# Designing a minibinder for a thioesterase domain-containing protein

The target is a thioesterase domain-containing protein from Pseudomonadota.

Target sequence: MSERFFEAIAAGKLPPPECAKTLGLEIIAYDLDAHTVELGFDGKPEFANPIGIVQGGFLSAMLDDCMGLASATMMNVGEFAPTLALNVQFHRPAKIGKLKGFGRVTMRGKEIFHLAGELFQDDKLVATANATSLFRKIAL

Starting binder: SRLADYAVDAEVERQRNGRYAAWVVYRRRDDPRRRIRVLVGIFETHEEAIAALRRHVRDWLDDPEPLLRRIDRLAAQ

Backbone model:
Amino acid sequence: MSERFFEAIAAGKLPPPECAKTLGLEIIAYDLDAHTVELGFDGKPEFANPIGIVQGGFLSAMLDDCMGLASATMMNVGEFAPTLALNVQFHRPAKIGKLKGFGRVTMRGKEIFHLAGELFQDDKLVATANATSLFRKIAL
Amino acid sequence: SRLADYAVDAEVERQRNGRYAAWVVYRRRDDPRRRIRVLVGIFETHEEAIAALRRHVRDWLDDPEPLLRRIDRLAAQ
Repeated sequence: MSERFFEAIAAGKLPPPECAKTLGLEIIAYDLDAHTVELGFDGKPEFANPIGIVQGGFLSAMLDDCMGLASATMMNVGEFAPTLALNVQFHRPAKIGKLKGFGRVTMRGKEIFHLAGELFQDDKLVATANATSLFRKIAL
Repeated sequence: SRLADYAVDAEVERQRNGRYAAWVVYRRRDDPRRRIRVLVGIFETHEEAIAALRRHVRDWLDDPEPLLRRIDRLAAQ
């Protein structure tokens, strides 16, 4: 398994996808053997409702990124794993400001990743998630 | 001390935009294949990145518990 693909992403050697720019995604720590990632995100004003609470859909997208990047630690160039199911629980409201997310692979079947994610603000748990995704290779 | 359980390396990597990413790499001494990379920051100059790395190590030596908690979370599966 080549660790070089994920490390190139983490080192900023590849152009980031537009969705990552929208969420302010940064890879701030990772363990390639445990298949875990720690990400930074921006809870932007445009994500917030009228009272300044970041809408749950944006938090859900952040969690999907945490889990997707965790699965990417097990993949090479030309491989991808679209999300099949995403289940989110919201524990606390998130304010406008920075968030920190954590993603991990809980189990890998033959073609299905099982994933978990956690999202924090000011060191307090804001949301948790579980997901499944489908491993695919790009056909040549 | 749990500090003694880890070998610590530092890396500065130049990004596509010309800025410098400062990374610290932690390896368990009893399993050096286990590597945890932590971003210290992204800086405009190499000198700033080096200074940030020195500060990160100093902070860890003074109070390792916050970083050890991050490392433990990342290492858990």

All structures and binding effects described here are computed predictions, not measurements.

## p.Arg16Tyr/p.Arg37Asn

The binder's loop residue Arg16 rests against target Lys13, Leu14 and Pro15, while its third-strand Arg37 hydrogen-bonds to target Tyr30. What happens when they become tyrosine and asparagine?

Predicted affinity rises, and this candidate becomes the running best. Tyr16 lies along target Leu14, Pro15 and Pro16 and forms a backbone hydrogen bond with target Gly12. Asn37 keeps the backbone pairing with Tyr30 but loses arginine's additional hydrogen bond, and binder Glu13 gains a salt bridge to target Lys13. An aromatic ring plausibly suits the proline-rich loop, though either replacement could be responsible.

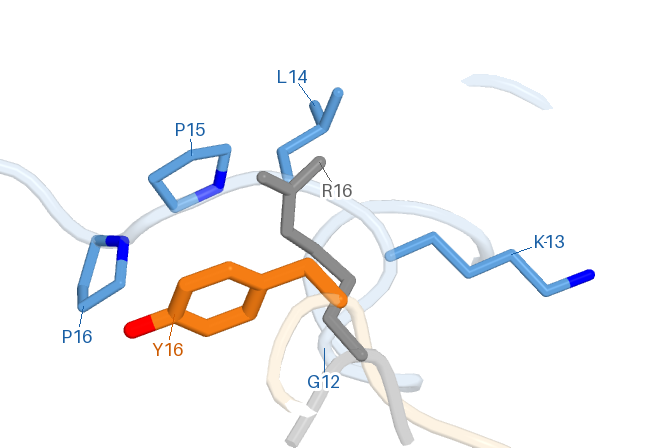
The p.Arg16Tyr replacement, with the old side chain in gray, the new one in orange and target Gly12 to Pro16 in blue. In every panel, a dashed line is a polar contact in that particular model; a bond that most other predictions lack is treated as absent in the text.

## p.Val8Leu/p.Gln15Arg

In the binder's first strand, Val8 has no lasting contact with the target, and Gln15 touches target Gly12. How do leucine and arginine fare in their places?

The candidate ranks better, and both are carried forward. Leu8 also stays off the target, while Arg15 forms a salt bridge with target Glu26. That charge pair is the likelier explanation, although an effect of Leu8 on the fold cannot be excluded.

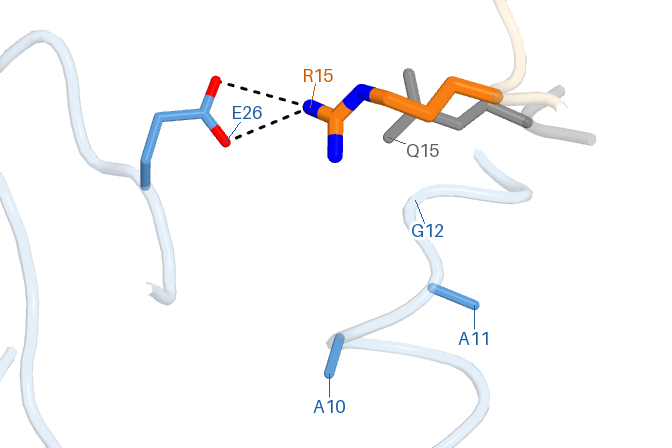
The p.Gln15Arg replacement with target Ala10, Ala11, Gly12 and Glu26.

## p.Ile36Val

Ile36, in the binder's third strand, sits against target Asp31. Does shortening it to valine matter?

The predicted effect is positive, so Val36 joins the running best. It still touches Asp31, while binder Arg35 loses its salt bridge to target Glu7. These contacts do not explain the gain.

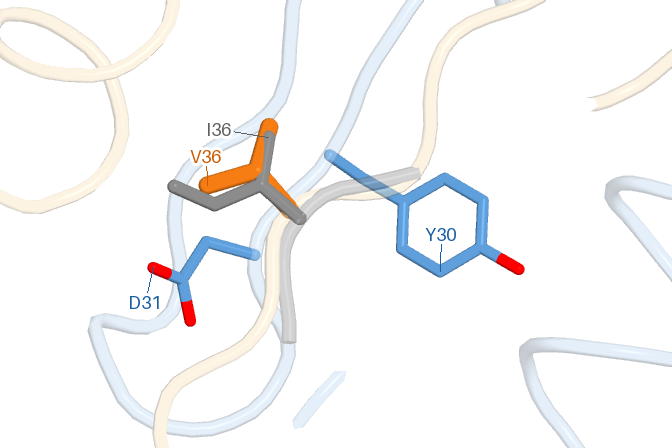
The p.Ile36Val replacement beside target Tyr30 and Asp31.

## p.Glu13Asp/p.Leu74Phe

The binder's first-strand Glu13 touches target Ala11 and pairs with target Lys13. Its second-helix Leu74 nestles among target Ala29, Thr36, Val37 and Phe102, with a backbone hydrogen bond to Thr36. What do a shorter acid and an aromatic ring do?

They make a poorer predicted binder and are dropped. Asp13 loses the salt bridge. Phe74 reaches target Tyr30, Asp31 and Glu38 but gives up Phe102 and the hydrogen bond. The acid may be too short, the ring too bulky, or both.

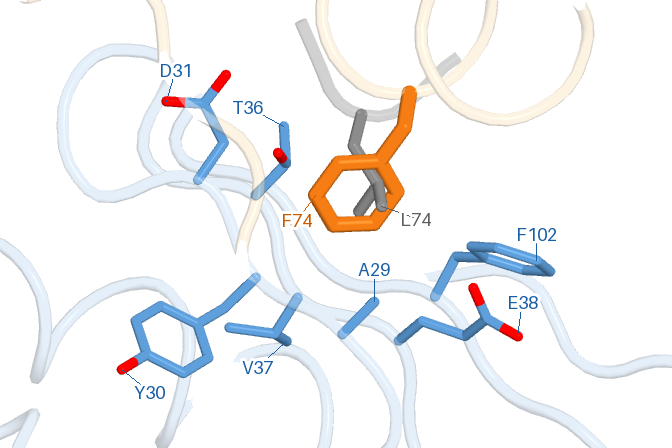
The p.Leu74Phe replacement among target residues including Ala29, Thr36, Val37 and Phe102.

## p.Arg33Glu/p.Leu39Ile

The binder's loop residue Arg33 only grazes target Asp33. Its third-strand Leu39 lies against target Ile28, their backbones hydrogen-bonded. What follows from reversing the charge and switching to isoleucine?

Predicted affinity falls sharply, and the running best stands. Glu33 remains peripheral and Ile39 keeps leucine's contacts, but binder Arg15 loses its salt bridge to target Glu26. Isoleucine branches next to the backbone and may fit awkwardly, though its effect is not isolated.

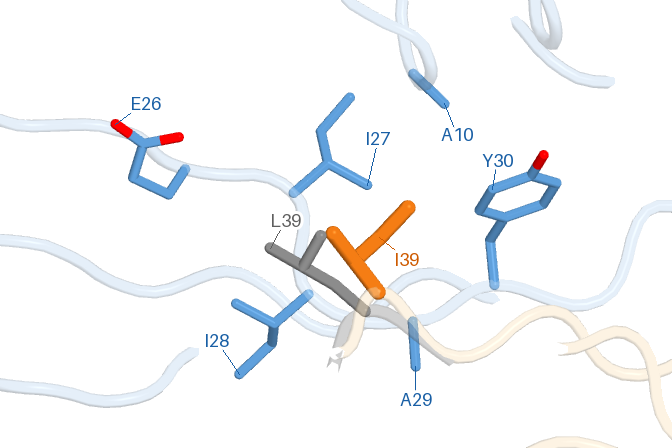
The p.Leu39Ile replacement with target Ala10 and Glu26 to Tyr30.

## p.Arg34Met/p.Leu39Ile

Arg34, in the same binder loop, brushes target Asp33, and binder Leu39 pairs with target Ile28. What if methionine at 34 accompanies isoleucine at 39?

This candidate ranks far worse and is discarded. Met34 makes only glancing contact, Ile39 preserves the pairing, and binder Leu74 loses touch with target Ala29. Isoleucine is common to this setback and the previous one, making it the main suspect, although its own contacts reveal no cause.

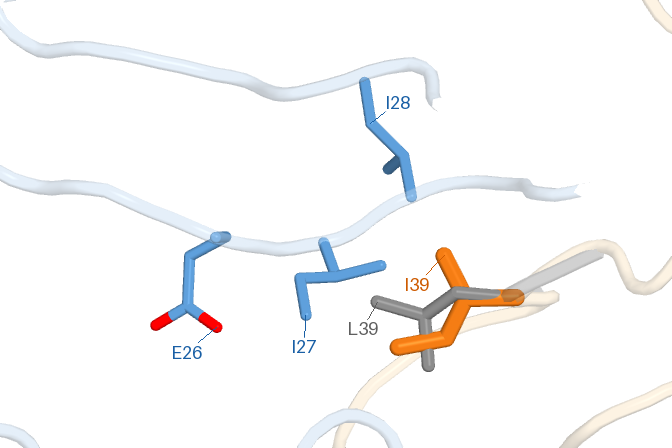
The p.Leu39Ile replacement beside target Glu26, Ile27 and Ile28.

## p.Gln77Asp

The binder's C-terminal Gln77 touches target Ala34. How does aspartate compare?

Predicted affinity is essentially unchanged, and glutamine stays. Asp77 has no persistent target contact, suggesting that the touch on Ala34 contributes little.

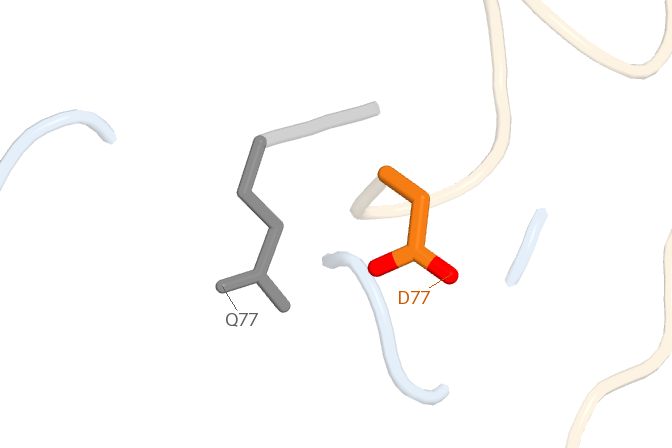
The p.Gln77Asp replacement, with the old binder laid onto the new pose and no target residue near enough to draw.

## p.Leu74Trp

Binder Leu74 contacts target Ala29, Thr36, Val37 and Phe102. What does tryptophan do in this spot?

The predicted effect is strongly negative, so leucine remains. Trp74 picks up target Glu38 but loses Ala29 and the backbone hydrogen bond to Thr36. Phe74 lost that bond too, which suggests that large rings keep the helix from seating closely.

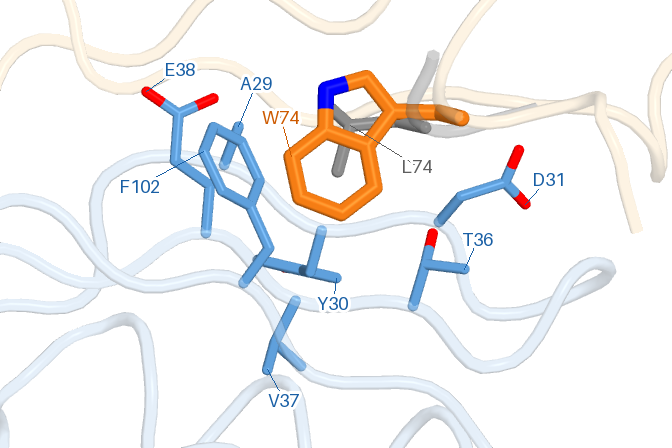
The p.Leu74Trp replacement among target residues including Ala29, Thr36, Glu38 and Phe102.

## p.Leu39Phe

Binder Leu39 both touches target Ile28 and bonds to its backbone. How does phenylalanine fare here?

It is far inferior by the score and is not kept. Phe39 retains both interactions, so the contacts leave the loss unexplained. Together with the isoleucine candidates, it suggests that shape matters more here than hydrophobicity alone.

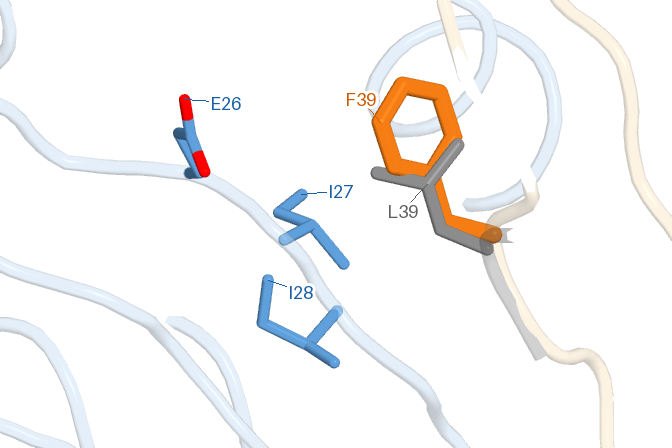
The p.Leu39Phe replacement beside target Glu26, Ile27 and Ile28.

## p.Arg70Met/p.Arg73Met

On the binder's second helix, Arg70 forms a salt bridge with target Glu38, close to the like charge of target Lys100. Binder Arg73 pairs with target Glu118 and lies against target Phe102 and Phe120. What if both become uncharged methionine?

Predicted affinity falls steeply, and both arginines stay. The binder can no longer be placed reliably on the target, so its new contacts are unknown. Losing the salt bridges is a plausible cause, but the two positions cannot be judged separately.

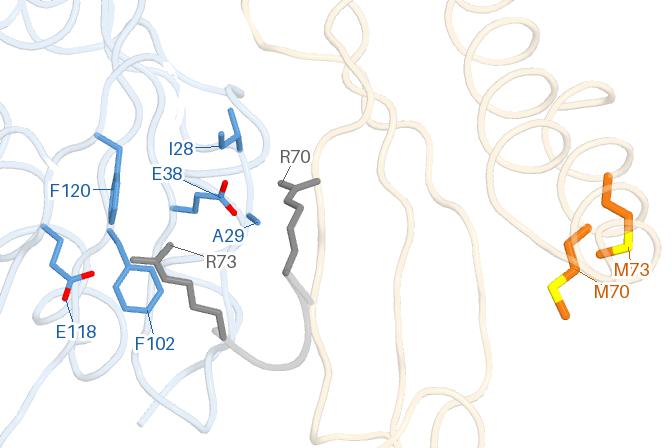
The p.Arg70Met/p.Arg73Met candidate laid onto the earlier pose, with target residues including Glu38, Phe102, Glu118 and Phe120.

## p.Arg14Val/p.Arg70Tyr

The binder's first-strand Arg14 skims target Lys13, while its Arg70 pairs with target Glu38. What comes of valine and tyrosine at these positions?

The candidate ranks worse and is set aside. Val14 stays at the fringe. Tyr70 touches target Ala29 and hydrogen-bonds to Glu38. A neutral hydrogen bond may be a poor substitute for the charge pair, though Val14 could share the blame.

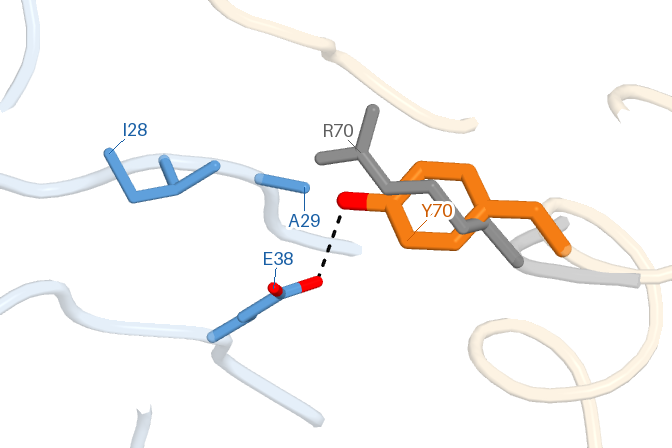
The p.Arg70Tyr replacement with target Ile28, Ala29 and Glu38.

## p.Arg35Lys/p.Leu39Arg

In the binder's third strand, Arg35 now forms a salt bridge with target Glu3, and Leu39 pairs with target Ile28. What do lysine and arginine change?

The ranking hardly moves, and neither is adopted. Lys35 turns to target Glu7. Arg39 keeps the Ile28 interactions and adds a salt bridge to target Glu26. Like leucine, arginine has neither a ring nor a branch next to the backbone, which may be why it appears tolerated.

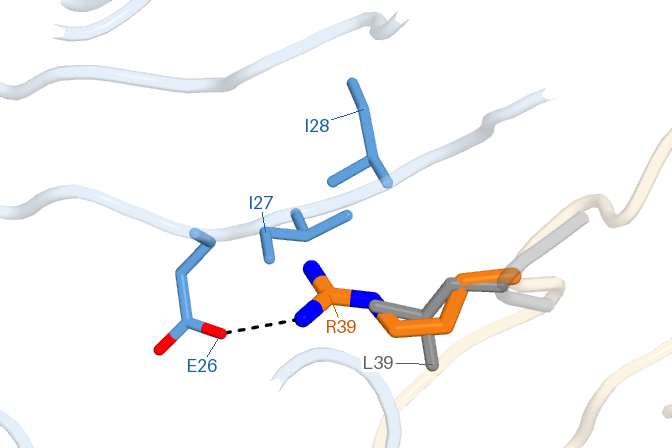
The p.Leu39Arg replacement beside target Glu26, Ile27 and Ile28.

## p.Tyr16Gly/p.Asn37His

Binder Tyr16 covers target Lys13 to Pro16 and bonds to target Gly12, while binder Asn37 pairs with target Tyr30. How do glycine and histidine compare?

The predicted effect is negative, leaving the running best as it is. His37 adds a hydrogen bond to Tyr30, but Gly16 lets go of the target loop, and binder Glu13 loses its salt bridge. Removing the tyrosine probably costs more than histidine can return.

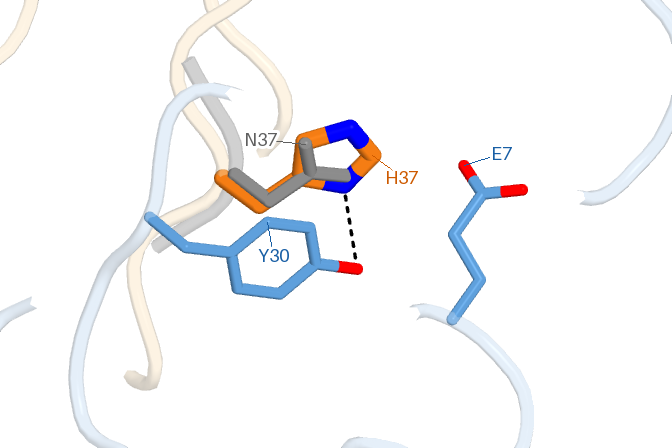
The p.Asn37His replacement with target Glu7 and Tyr30.

## p.Ala75Pro

Ala75, late in the binder's second helix, makes only faint contact with target Asp31 and Ala34. What does proline do here?

It gives a much poorer predicted binder, with no trustworthy placement on the target, and is dropped. Proline lacks the backbone amide hydrogen used in helical bonding, so it may distort the helix beside binder Leu74.

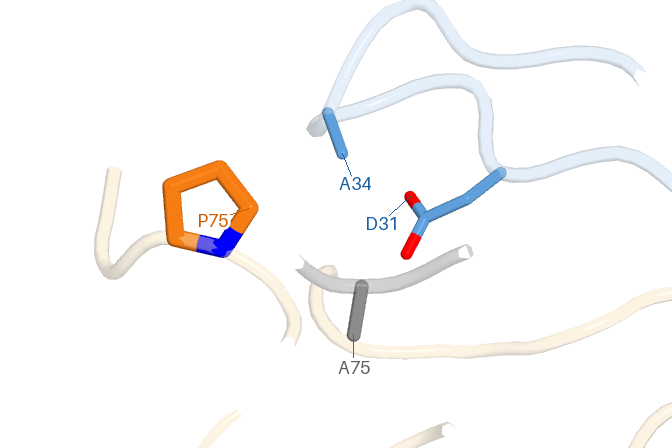
The p.Ala75Pro candidate laid onto the earlier pose, near target Asp31 and Ala34.

## p.Glu13Val/p.Asn37His

Binder Glu13 touches target Ala11 and pairs with target Lys13, and binder Asn37 lies against target Tyr30. What happens with valine and histidine?

Predicted affinity stays about level, and the running best is retained. Val13 leans on Lys13 without a salt bridge, and His37 again adds a hydrogen bond to Tyr30. The effects may cancel, or both may be small.

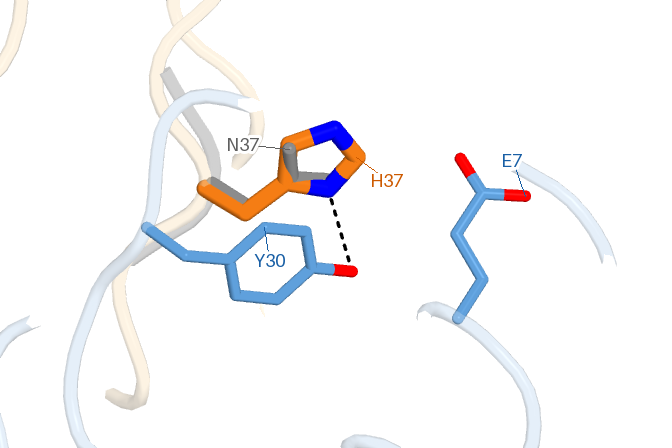
The p.Asn37His replacement near target Glu7 and Tyr30.

## p.Asn37His/p.Ala75Thr

Binder Asn37 pairs with the backbone of target Tyr30, and binder Ala75 grazes target Asp31 and Ala34. What if histidine at 37 comes with threonine at 75?

This candidate is superior by the score and becomes the running best. His37 keeps the pairing and adds its hydrogen bond to Tyr30. Thr75 remains marginal, and binder Leu74 loses contact with target Ala29. The added bond may help when Glu13 and Tyr16 are intact, but neither replacement is tested alone.

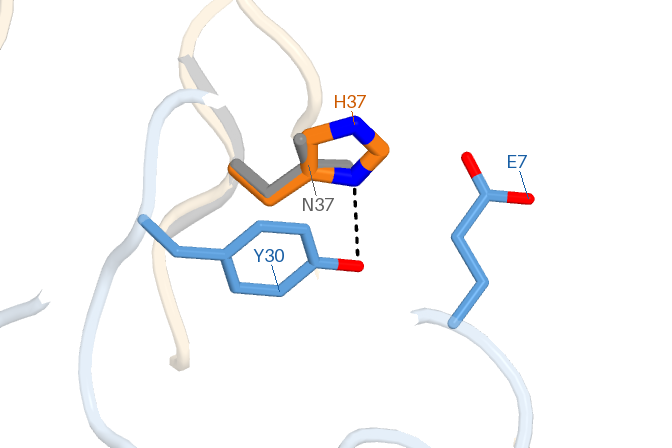
The p.Asn37His replacement alongside target Glu7 and Tyr30.

## p.Tyr16Lys

Binder Tyr16 lies along target Leu14, Pro15 and Pro16, its backbone bonded to target Gly12. How does lysine fare there?

Predicted affinity falls, so tyrosine stays. Lys16 touches target Lys13 and hydrogen-bonds to its backbone, but abandons tyrosine's contacts. As with arginine and glycine, the result fits a preference for a broad ring against this nonpolar patch.

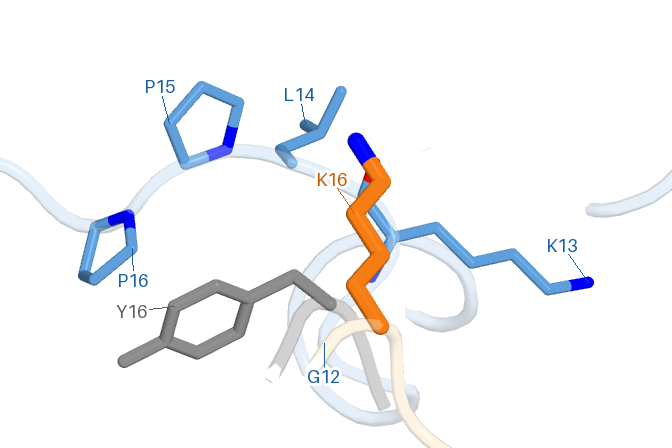
The p.Tyr16Lys replacement with target Gly12 to Pro16.

## p.Glu13Val/p.Arg35Lys

Binder Glu13 and Arg35 form salt bridges with target Lys13 and Glu3, respectively. What do valine and lysine do together?

The predicted effect is roughly neutral, and neither is carried forward. Val13 rests against Lys13, and Lys35 pairs with target Glu7. Neither of the previous salt bridges seems essential.

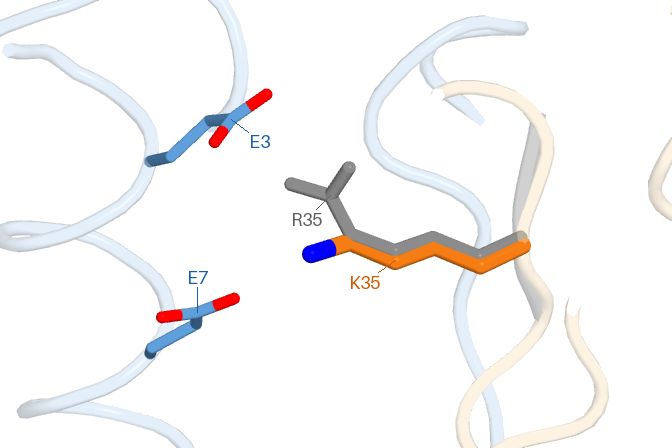
The p.Arg35Lys replacement with target Glu3 and Glu7.

## p.Val8Leu/p.Gln15Arg/p.Arg16Tyr/p.Ile36Val/p.Arg37His/p.Ala75Thr

The overall best design is the p.Asn37His/p.Ala75Thr candidate, which also carries Leu8, Arg15, Tyr16 and Val36. It ranks far better than the starting binder, and its interface is predicted with confidence.

Final binder: SRLADYALDAEVERRYNGRYAAWVVYRRRDDPRRRVHVLVGIFETHEEAIAALRRHVRDWLDDPEPLLRRIDRLTAQ

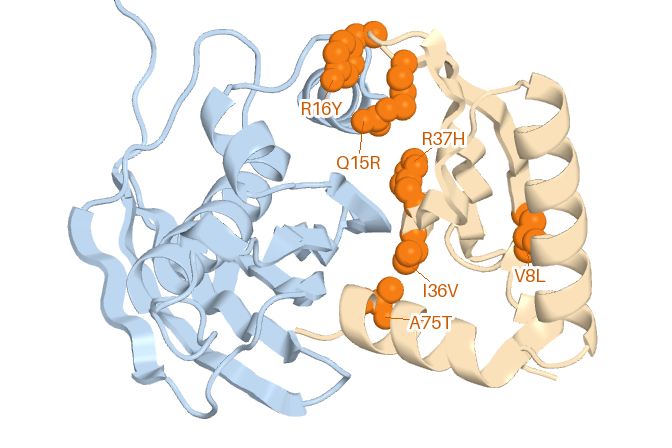
The whole final complex, with the target in pale blue, the binder in pale orange and side chains that differ from the start as orange spheres.

The predictions favor a binder whose third strand pairs with the backbone of target Ile28 and Tyr30. On that strand they favor valine at 36, histidine at 37 (adopted together with Thr75) and leucine at 39, where arginine also seems tolerated. Nearby, they favor tyrosine at 16 against the target's Leu14 to Pro16 loop, and arginine at 15 to reach target Glu26. On the binder's second helix, they favor leucine at 74 against target Thr36 and Val37, with arginines at 70 and 73 facing target Glu38 and Glu118.

Binder positions 13, 35 and 77 appear to allow some variation. The predictions argue against aromatic rings at 39 or 74, isoleucine at 39, glycine or lysine at 16, removing the charges at 70 and 73 together, and proline at 75.